# Fitting a minibinder to D,D-heptose 1,7-bisphosphate phosphatase

This site on bacterial D,D-heptose 1,7-bisphosphate phosphatase poses a problem of mixed chemistry. Nonpolar helical surfaces lie beside exposed backbone and a loop rich in prolines and acidic residues. A binder must cover this ground while compensating for the water it displaces from polar groups.

Target sequence: MPRAVFLDRDGVLIEDKHYLRHPDQVALLPGVPAGLERLLQAGFLPVVVSNQSGVGRGYFTEAEVDAVHARLQALLAARGIPLAHFYYCPHAPAKTPDEPGCACRKPAPGLILAAVSELGICLSDSYMIGDKRSDVGLGRAVGIPAILVTTGHGATELQRPGPTPDHVAADLDAAARWIVAREKARIRS

Starting binder, 66 residues: MITEKEFEEIFSEAFEELKKYVPDEKDRKTLLKIFYRIYQRQGEEEFLRLFNELINFYRTGAHKQY

In silico complex, binder last:
């Protein structure tokens, strides 16, 4: 069974642009190709899990989300890095705290559950990386370690209350290095 | 190996509980297919663990905090 690293898209893999909708807006963050290659060489399957509320809000379509993902995939493929698995929630957030909301908007675990079902993922050997407290909450909701990166919203998120990440890293490559080190320590013990 | 229909019948009390938190029938059918596949690949214990974590996410109000 494959083990995964679940990744937020915006602020982790690509620059966070408010309601990004066009493939030409896709720009890889520094360290992303190196970090993904490190995870792949360590035997992890990269799996993107993102909230795309712009669909439910009517700002862009699922076809536009798919085109953004195809562009991201192409940019990484040009660097010899496969990224094939994208899961996203198209729903707007619940309007009030008393509404149940959808099961797939992070920190609800629906996107990870879908990936586990389709890809046969071993969650006990998997990790979550994101730039928001909702990404940390998602990791907790399925019982996996969560790394908060300080790219994107991460530095601001650290100044707010919320679930405590298992590690804070400067970027994706730093998070990948921490994962690899943690895996080596688990094997040696 | 049990069918998806048999799985739903065996765990009908669990999926009835899910209605409290996921009122949309389409979403519940999607979750049924997801959990059935987890059950087939990883067994009853892992299915129940993940199912109970989903229910607990709603019961504790974690969906309201973000």
């Amino acid at each position: 069974m494959p083990r995964a690293v679940f990744l937020d898209r915006d602020g982790v893999l690509i620059e966070d642009k408010h309601y990004l909708r066009h493939p030409d807006q896709v720009a890889l963050l520094p360290g992303v190709p190196a970090g993904l290659e490190r995870l792949l060489q360590a035997g992890f399957l990269p799996v993107v899990v993102s909230n795309q509320s712009g669909v439910g809000r009517g700002y862009f379509t699922e076809a536009e989300v798919d085109a953004v993902h195809a562009r991201l995939q192409a940019l990484l493929a040009a660097r010899g890095i496969p990224l094939a698995h994208f899961y996203y929630c198209p729903h707007a957030p619940a309007k009030t705290p008393d509404e149940p909301g959808c099961a797939c908007r992070k920190p609800a675990p629906g996107l990870i559950l879908a990936a586990v079902s389709e890809l046969g993922i071993c969650l006990s050997d998997s990790y979550m990386i994101g730039d928001k407290r909702s990404d940390v909450g998602l990791g907790r909701a399925v019982g996996i370690p969560a790394i908060l990166v300080t790219t994107g919203h991460g530095a601001t998120e650290l100044q707010r209350p919320g679930p405590t990440p298992d590690h804070v890293a400067a970027d994706l490559d730093a998070a990948a290095r921490w994962i690899v080190a943690r895996e080596k320590a688990r094997i040696r013990s | 190996m049990i069918t998806e229909k048999e799985f739903e019948e065996i765990f009908s009390e669990a999926f009835e509980e899910l209605k409290k938190y996921v009122p949309d029938e389409k979403d519940r059918k999607t979750l049924l297919k997801i959990f059935y596949r987890i059950y087939q690949r990883q067994g009853e214990e892992e299915f129940l663990r993940l199912f109970n974590e989903l229910i607990n996410f709603y019961r504790t109000g974690a969906h309201k905090q973000y």

All structures and outcomes here come from computation, not experiment. Each step mutates the binder and is compared with the working design, the best so far.

## 1. E53W+Y58V

Q: What does E53W+Y58V, in helix 3, do?

A: Computed binding goes down sharply. E53 originally meets target V142 and hydrogen-bonds to its backbone, while Y58 grazes the target loop from P100 to A103. The mutant cannot be placed reliably, so neither mutation can be singled out. Both are dropped.

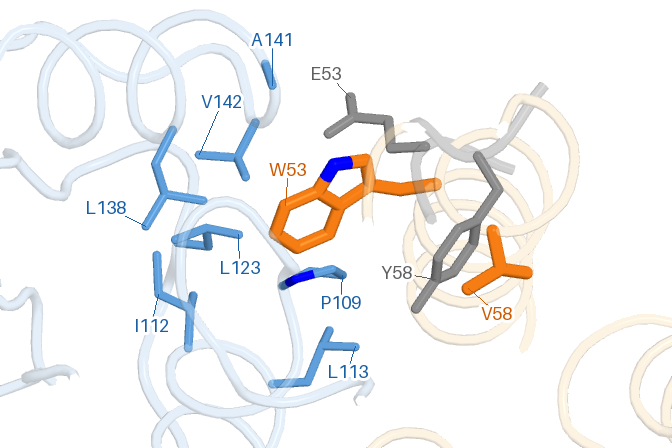
E53W+Y58V near target L113, L123 and V142, with old side chains gray, new ones orange and target residues blue. Each close-up shows one of several predicted models, with close polar atoms joined by dashes; only those that persist from model to model count as bonds in the text.

## 2. I34T

Q: How does I34T fare in helix 2?

A: It underperforms in silico. I34 lies against target L113, A114 and S117, with a backbone hydrogen bond to S117, but threonine keeps only L113. The smaller, more polar side chain probably covers this helix less well. I34 stays.

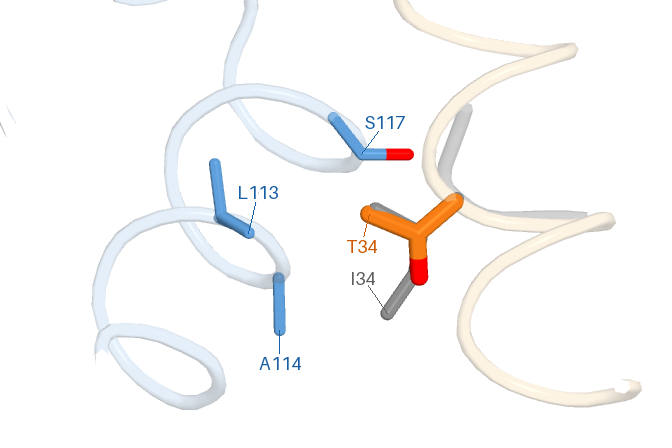
I34T with target L113, A114 and S117.

## 3. L31Y+L54D

Q: What follows from L31Y+L54D, in helices 2 and 3?

A: Predicted affinity falls steeply, and the pair is discarded. Beforehand, L31 skims target A103 and L54 rests on P109; afterward, no dependable binding arrangement emerges. Burying aspartate against proline could be costly, but tyrosine's bulk may also matter.

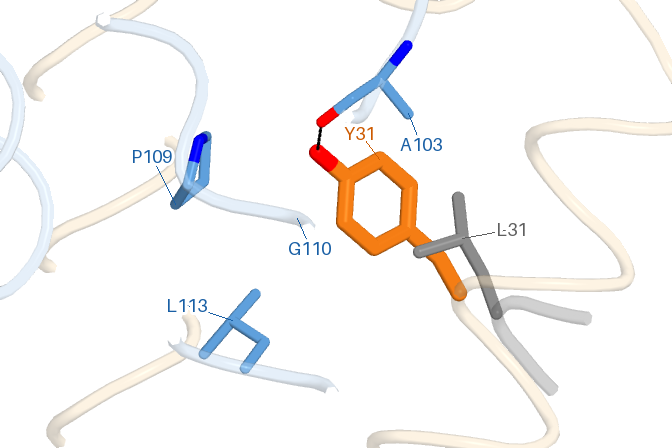
L31Y near target A103, P109, G110 and L113.

## 4. L50V+E53K

Q: How does helix 3 take L50V+E53K?

A: The mutant underperforms badly in silico and is set aside. L50 spans target L113 and L123, whereas the shorter valine only brushes L113. K53 meets target G143, giving up glutamate's contact and hydrogen bond with V142. Either change could be responsible.

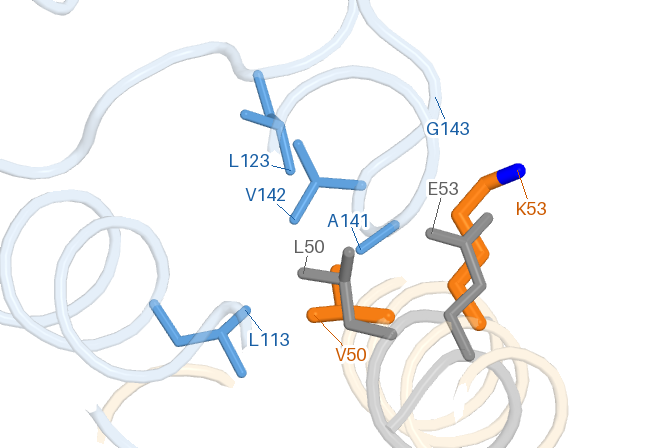
L50V+E53K with target L113, L123, V142 and G143.

## 5. R49F

Q: What is the effect of R49F in helix 3?

A: Computed binding goes down, so R49 remains. Arginine lightly touches target L123 and V142, and phenylalanine only grazes V142. The ring may be left largely exposed, though such faint contacts explain little.

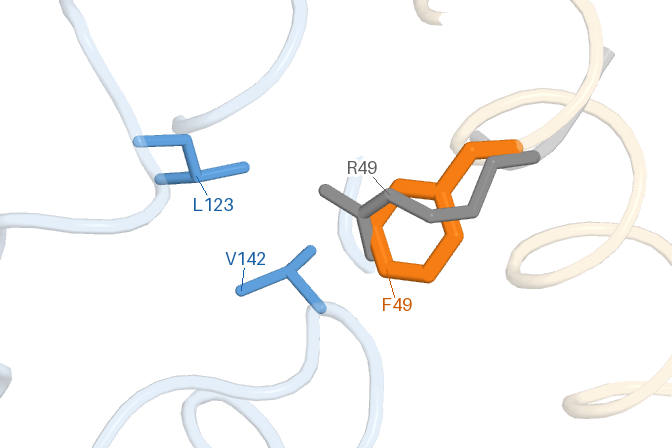
R49F near target L123 and V142.

## 6. L31M

Q: What happens with L31M in helix 2?

A: Predicted affinity falls. Flexible methionine settles against target A103, which leucine merely skims, so the contacts do not account for the loss. L31 is retained.

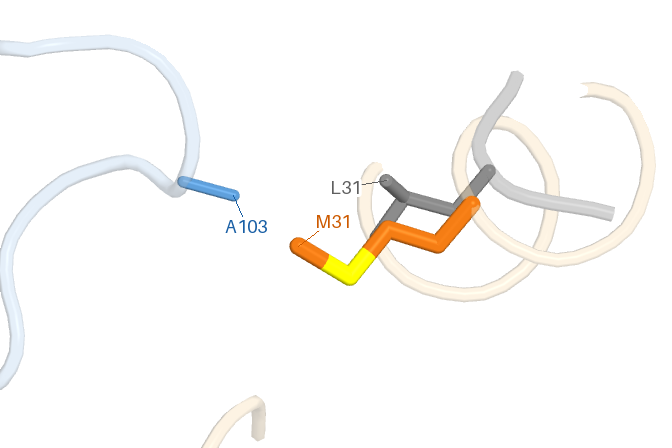
L31M beside target A103.

## 7. D27E

Q: What comes of D27E in helix 2?

A: It outperforms the starting binder in silico. D27 has no lasting contact, while E27 reaches target C102 and A103 and hydrogen-bonds to the A103 backbone. An extra methylene apparently brings the same charge within reach of the loop. D27E enters the working design.

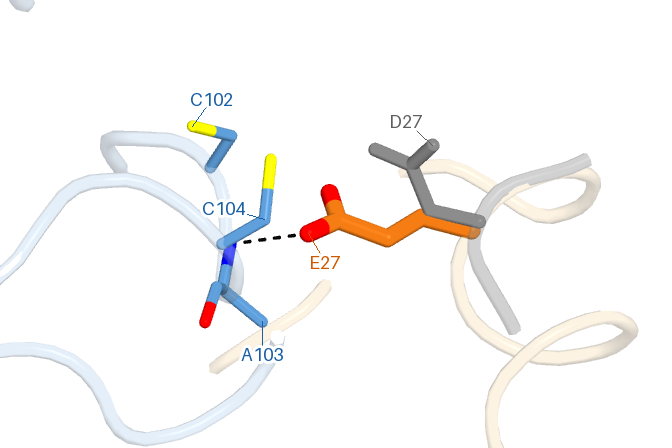
D27E with target C102, A103 and C104.

## 8. R41K

Q: How does R41K, in helix 2, compare?

A: Computed binding is essentially unchanged. R41 hydrogen-bonds to the backbone of target S117 and E118, which lysine only brushes. These bonds may add little, perhaps because water can replace them. The working design keeps R41.

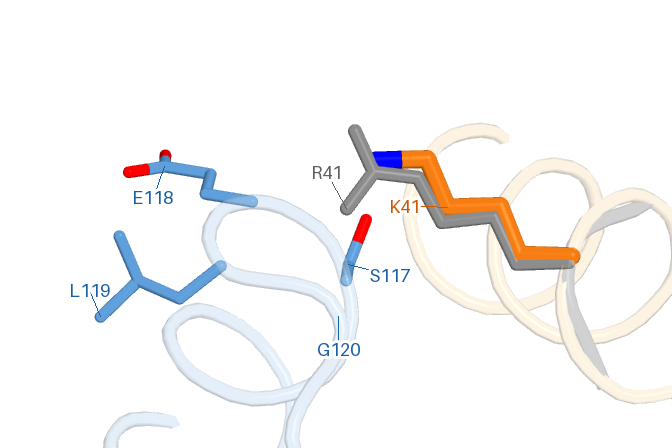
R41K near target S117, E118 and G120.

## 9. R37N+F57L

Q: Where does R37N+F57L, in helices 2 and 3, lead?

A: Predicted affinity falls, and neither mutation is kept. N37 preserves arginine's contact with target S117 and adds a hydrogen bond. L57 holds only A108 of the target P107, A108 and P109 stretch that phenylalanine covers.

Other contacts shift too: binder I34 loses its hydrogen bond to S117, while R49 gains one to the target V142 backbone. Losing the broad ring is a plausible cause, but is not tested alone.

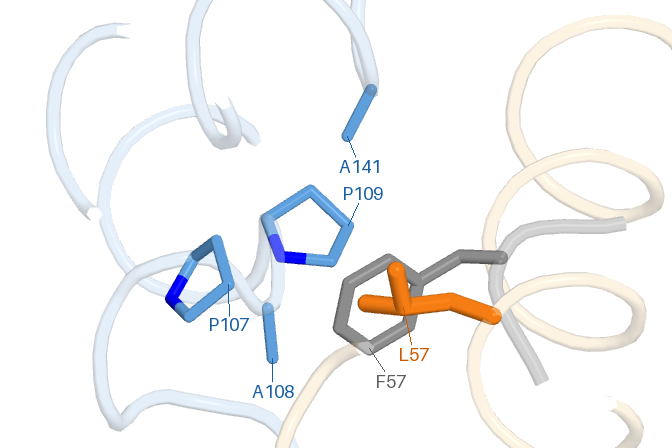
F57L with target P107, A108, P109 and A141.

## 10. F35E+A62V

Q: What about F35E+A62V, in helix 2 and the C-terminal loop?

A: Computed binding drops a long way, so both are rejected. F35 normally leans on target L113, and A62 grazes P107; the mutant's placement is too uncertain to interpret. Replacing a ring with a charge beside leucine looks unfavorable, although valine may contribute.

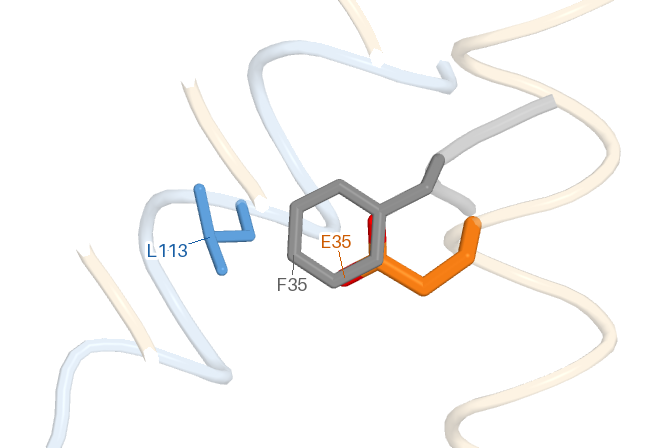
F35E beside target L113.

## 11. E53L

Q: What does E53L do in helix 3?

A: Predicted affinity rises, and the mutation is carried forward. Leucine keeps the contact with target V142 but gives up glutamate's hydrogen bonds to the V142 and G143 backbone. Binder L50 also loses target L123.

A medium-sized nonpolar side chain probably suits valine's surface without the cost of stripping water from a charge. Bulky tryptophan and charged lysine may fit less well, though each came with another mutation.

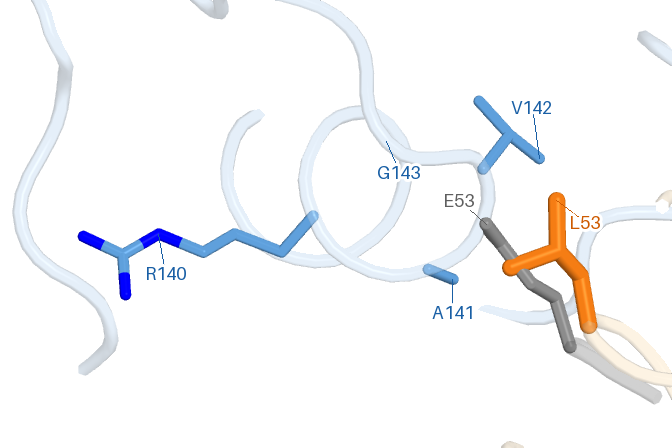
E53L with target A141, V142 and G143.

## 12. H63Y+Q65N

Q: How does the C-terminal loop respond to H63Y+Q65N?

A: Computed binding goes up, and both mutations join the working design. Neither H63 nor Q65 has a persistent contact going into this step. Y63 now lies against target E99 and P100, while N65 skims P97. Binder Y58 also takes over from binder P23 on target P100. Aromatic rings often stack well on proline, but this step cannot divide the credit.

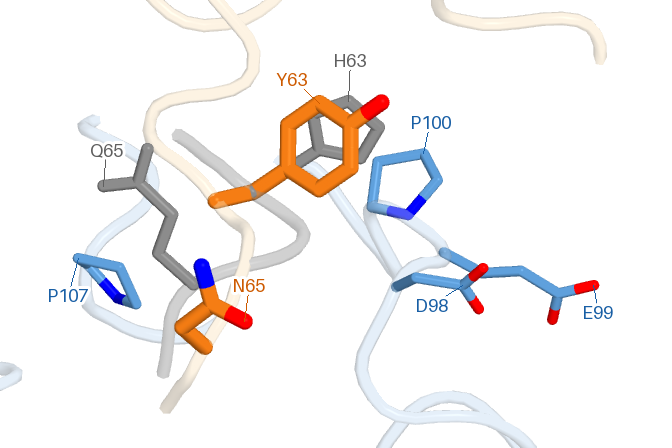
H63Y+Q65N with target D98, E99, P100 and P107.

## 13. Y63D

Q: What results from Y63D in the same loop?

A: It underperforms in silico, so Y63 stays. Aspartate loses target E99 and P100 and only grazes P107. Binder Y58 also leaves P100 as P23 returns. This supports a role for the tyrosine ring, although repulsion from the acidic target loop could add to the loss.

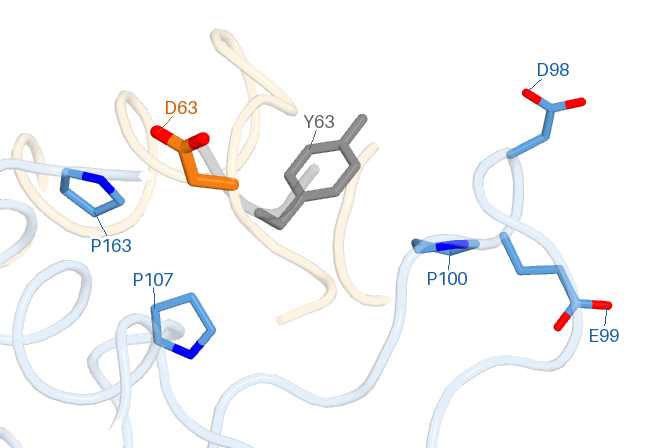
Y63D near target D98, E99, P100 and P107.

## 14. L54R

Q: How does L54R play out in helix 3?

A: Predicted affinity plunges, and L54 is retained. Leucine touches target P109 and L113, while arginine keeps only L113. Binder E27 loses target C102, and gains elsewhere, including a hydrogen bond from Y58 to that residue's backbone, evidently do not compensate. This nonpolar patch seems to resist charge, consistent with the earlier pair containing L54D.

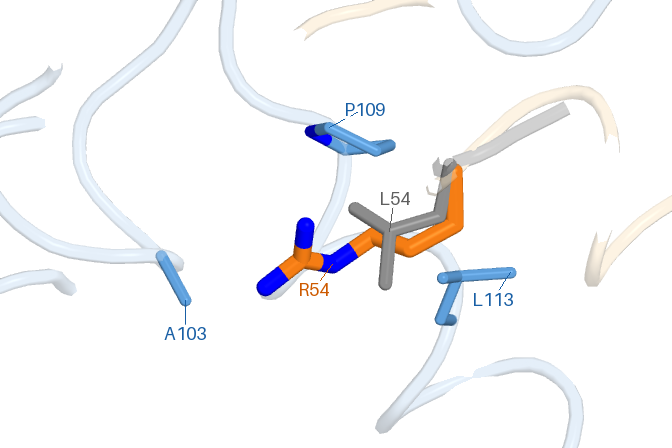
L54R with target A103, P109 and L113.

## 15. K64W+N65D

Q: What does K64W+N65D do in the C-terminal loop?

A: Computed binding goes down, and the pair is dropped. K64 sits against target D98, whereas tryptophan only brushes P97 and E99. D65 loses asparagine's faint contact with P97. Binder F57, Y58 and Y63 also lose target A141, P100 and E99, respectively. Together the mutations make the binder more negative beside an acidic loop, which may explain the decline.

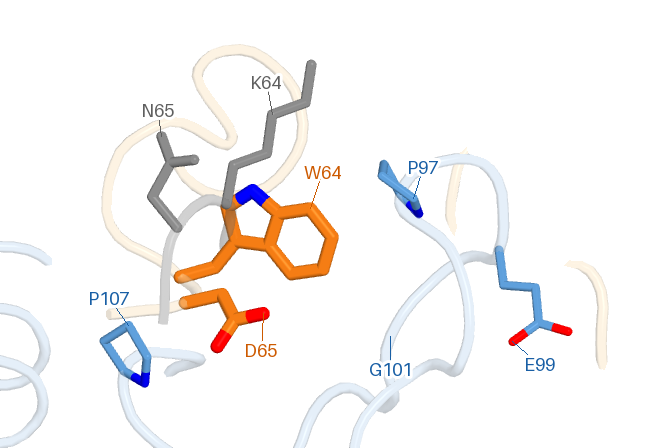
K64W+N65D near target P97, E99 and G101, with the old binder laid onto the new pose.

## 16. R41Y

Q: What is the outcome of R41Y in helix 2?

A: Predicted affinity holds about level, so R41 remains. Arginine's hydrogen bond to the target E118 backbone disappears, and tyrosine finds no lasting partner. As with lysine, this suggests the bond contributes little.

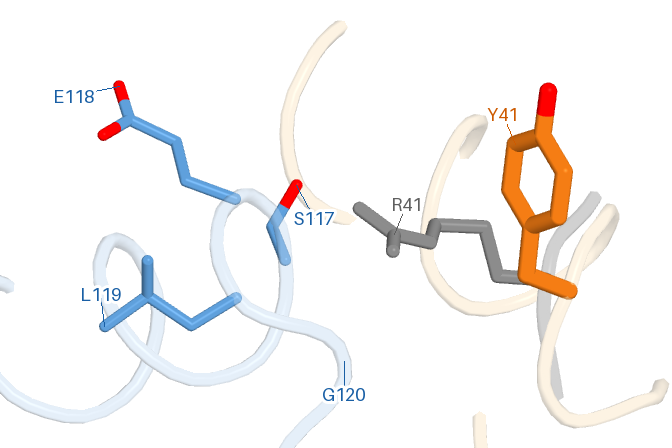
R41Y near target S117, E118 and G120.

## The resulting design

The best design carries D27E+E53L+H63Y+Q65N. It outperforms the start by a wide margin in silico, and its interface is modelled with confidence.

Final binder: MITEKEFEEIFSEAFEELKKYVPDEKERKTLLKIFYRIYQRQGEEEFLRLFNLLINFYRTGAYKNY

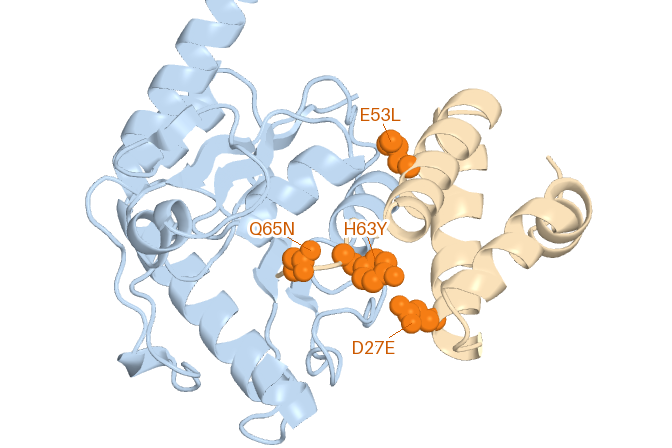
The whole final complex, with the target pale blue, the binder pale orange and side chains that differ from the start as orange spheres.

## What this target wants

The predictions favor a nonpolar core: binder I34, F35, L50 and L54 around target L113, L54 and F57 over P109, and L53 against V142. Single mutations support positions 34, 53 and 54; the evidence for 35, 50 and 57 comes from pairs. Binder I38, Q42 and Y66 also contact the target but are untested.

Along the target's loop, the predictions favor glutamate at binder position 27 to reach the A103 backbone, tyrosine at 63 against P100 and, less certainly, lysine at 64 near D98. Position 41 tolerates lysine or tyrosine.

They argue against charged or smaller side chains in the core, and against extra negative charge near target D98 and E99. Extra contact or a nonpolar swap does not guarantee better predicted binding either, as L31M and R49F show.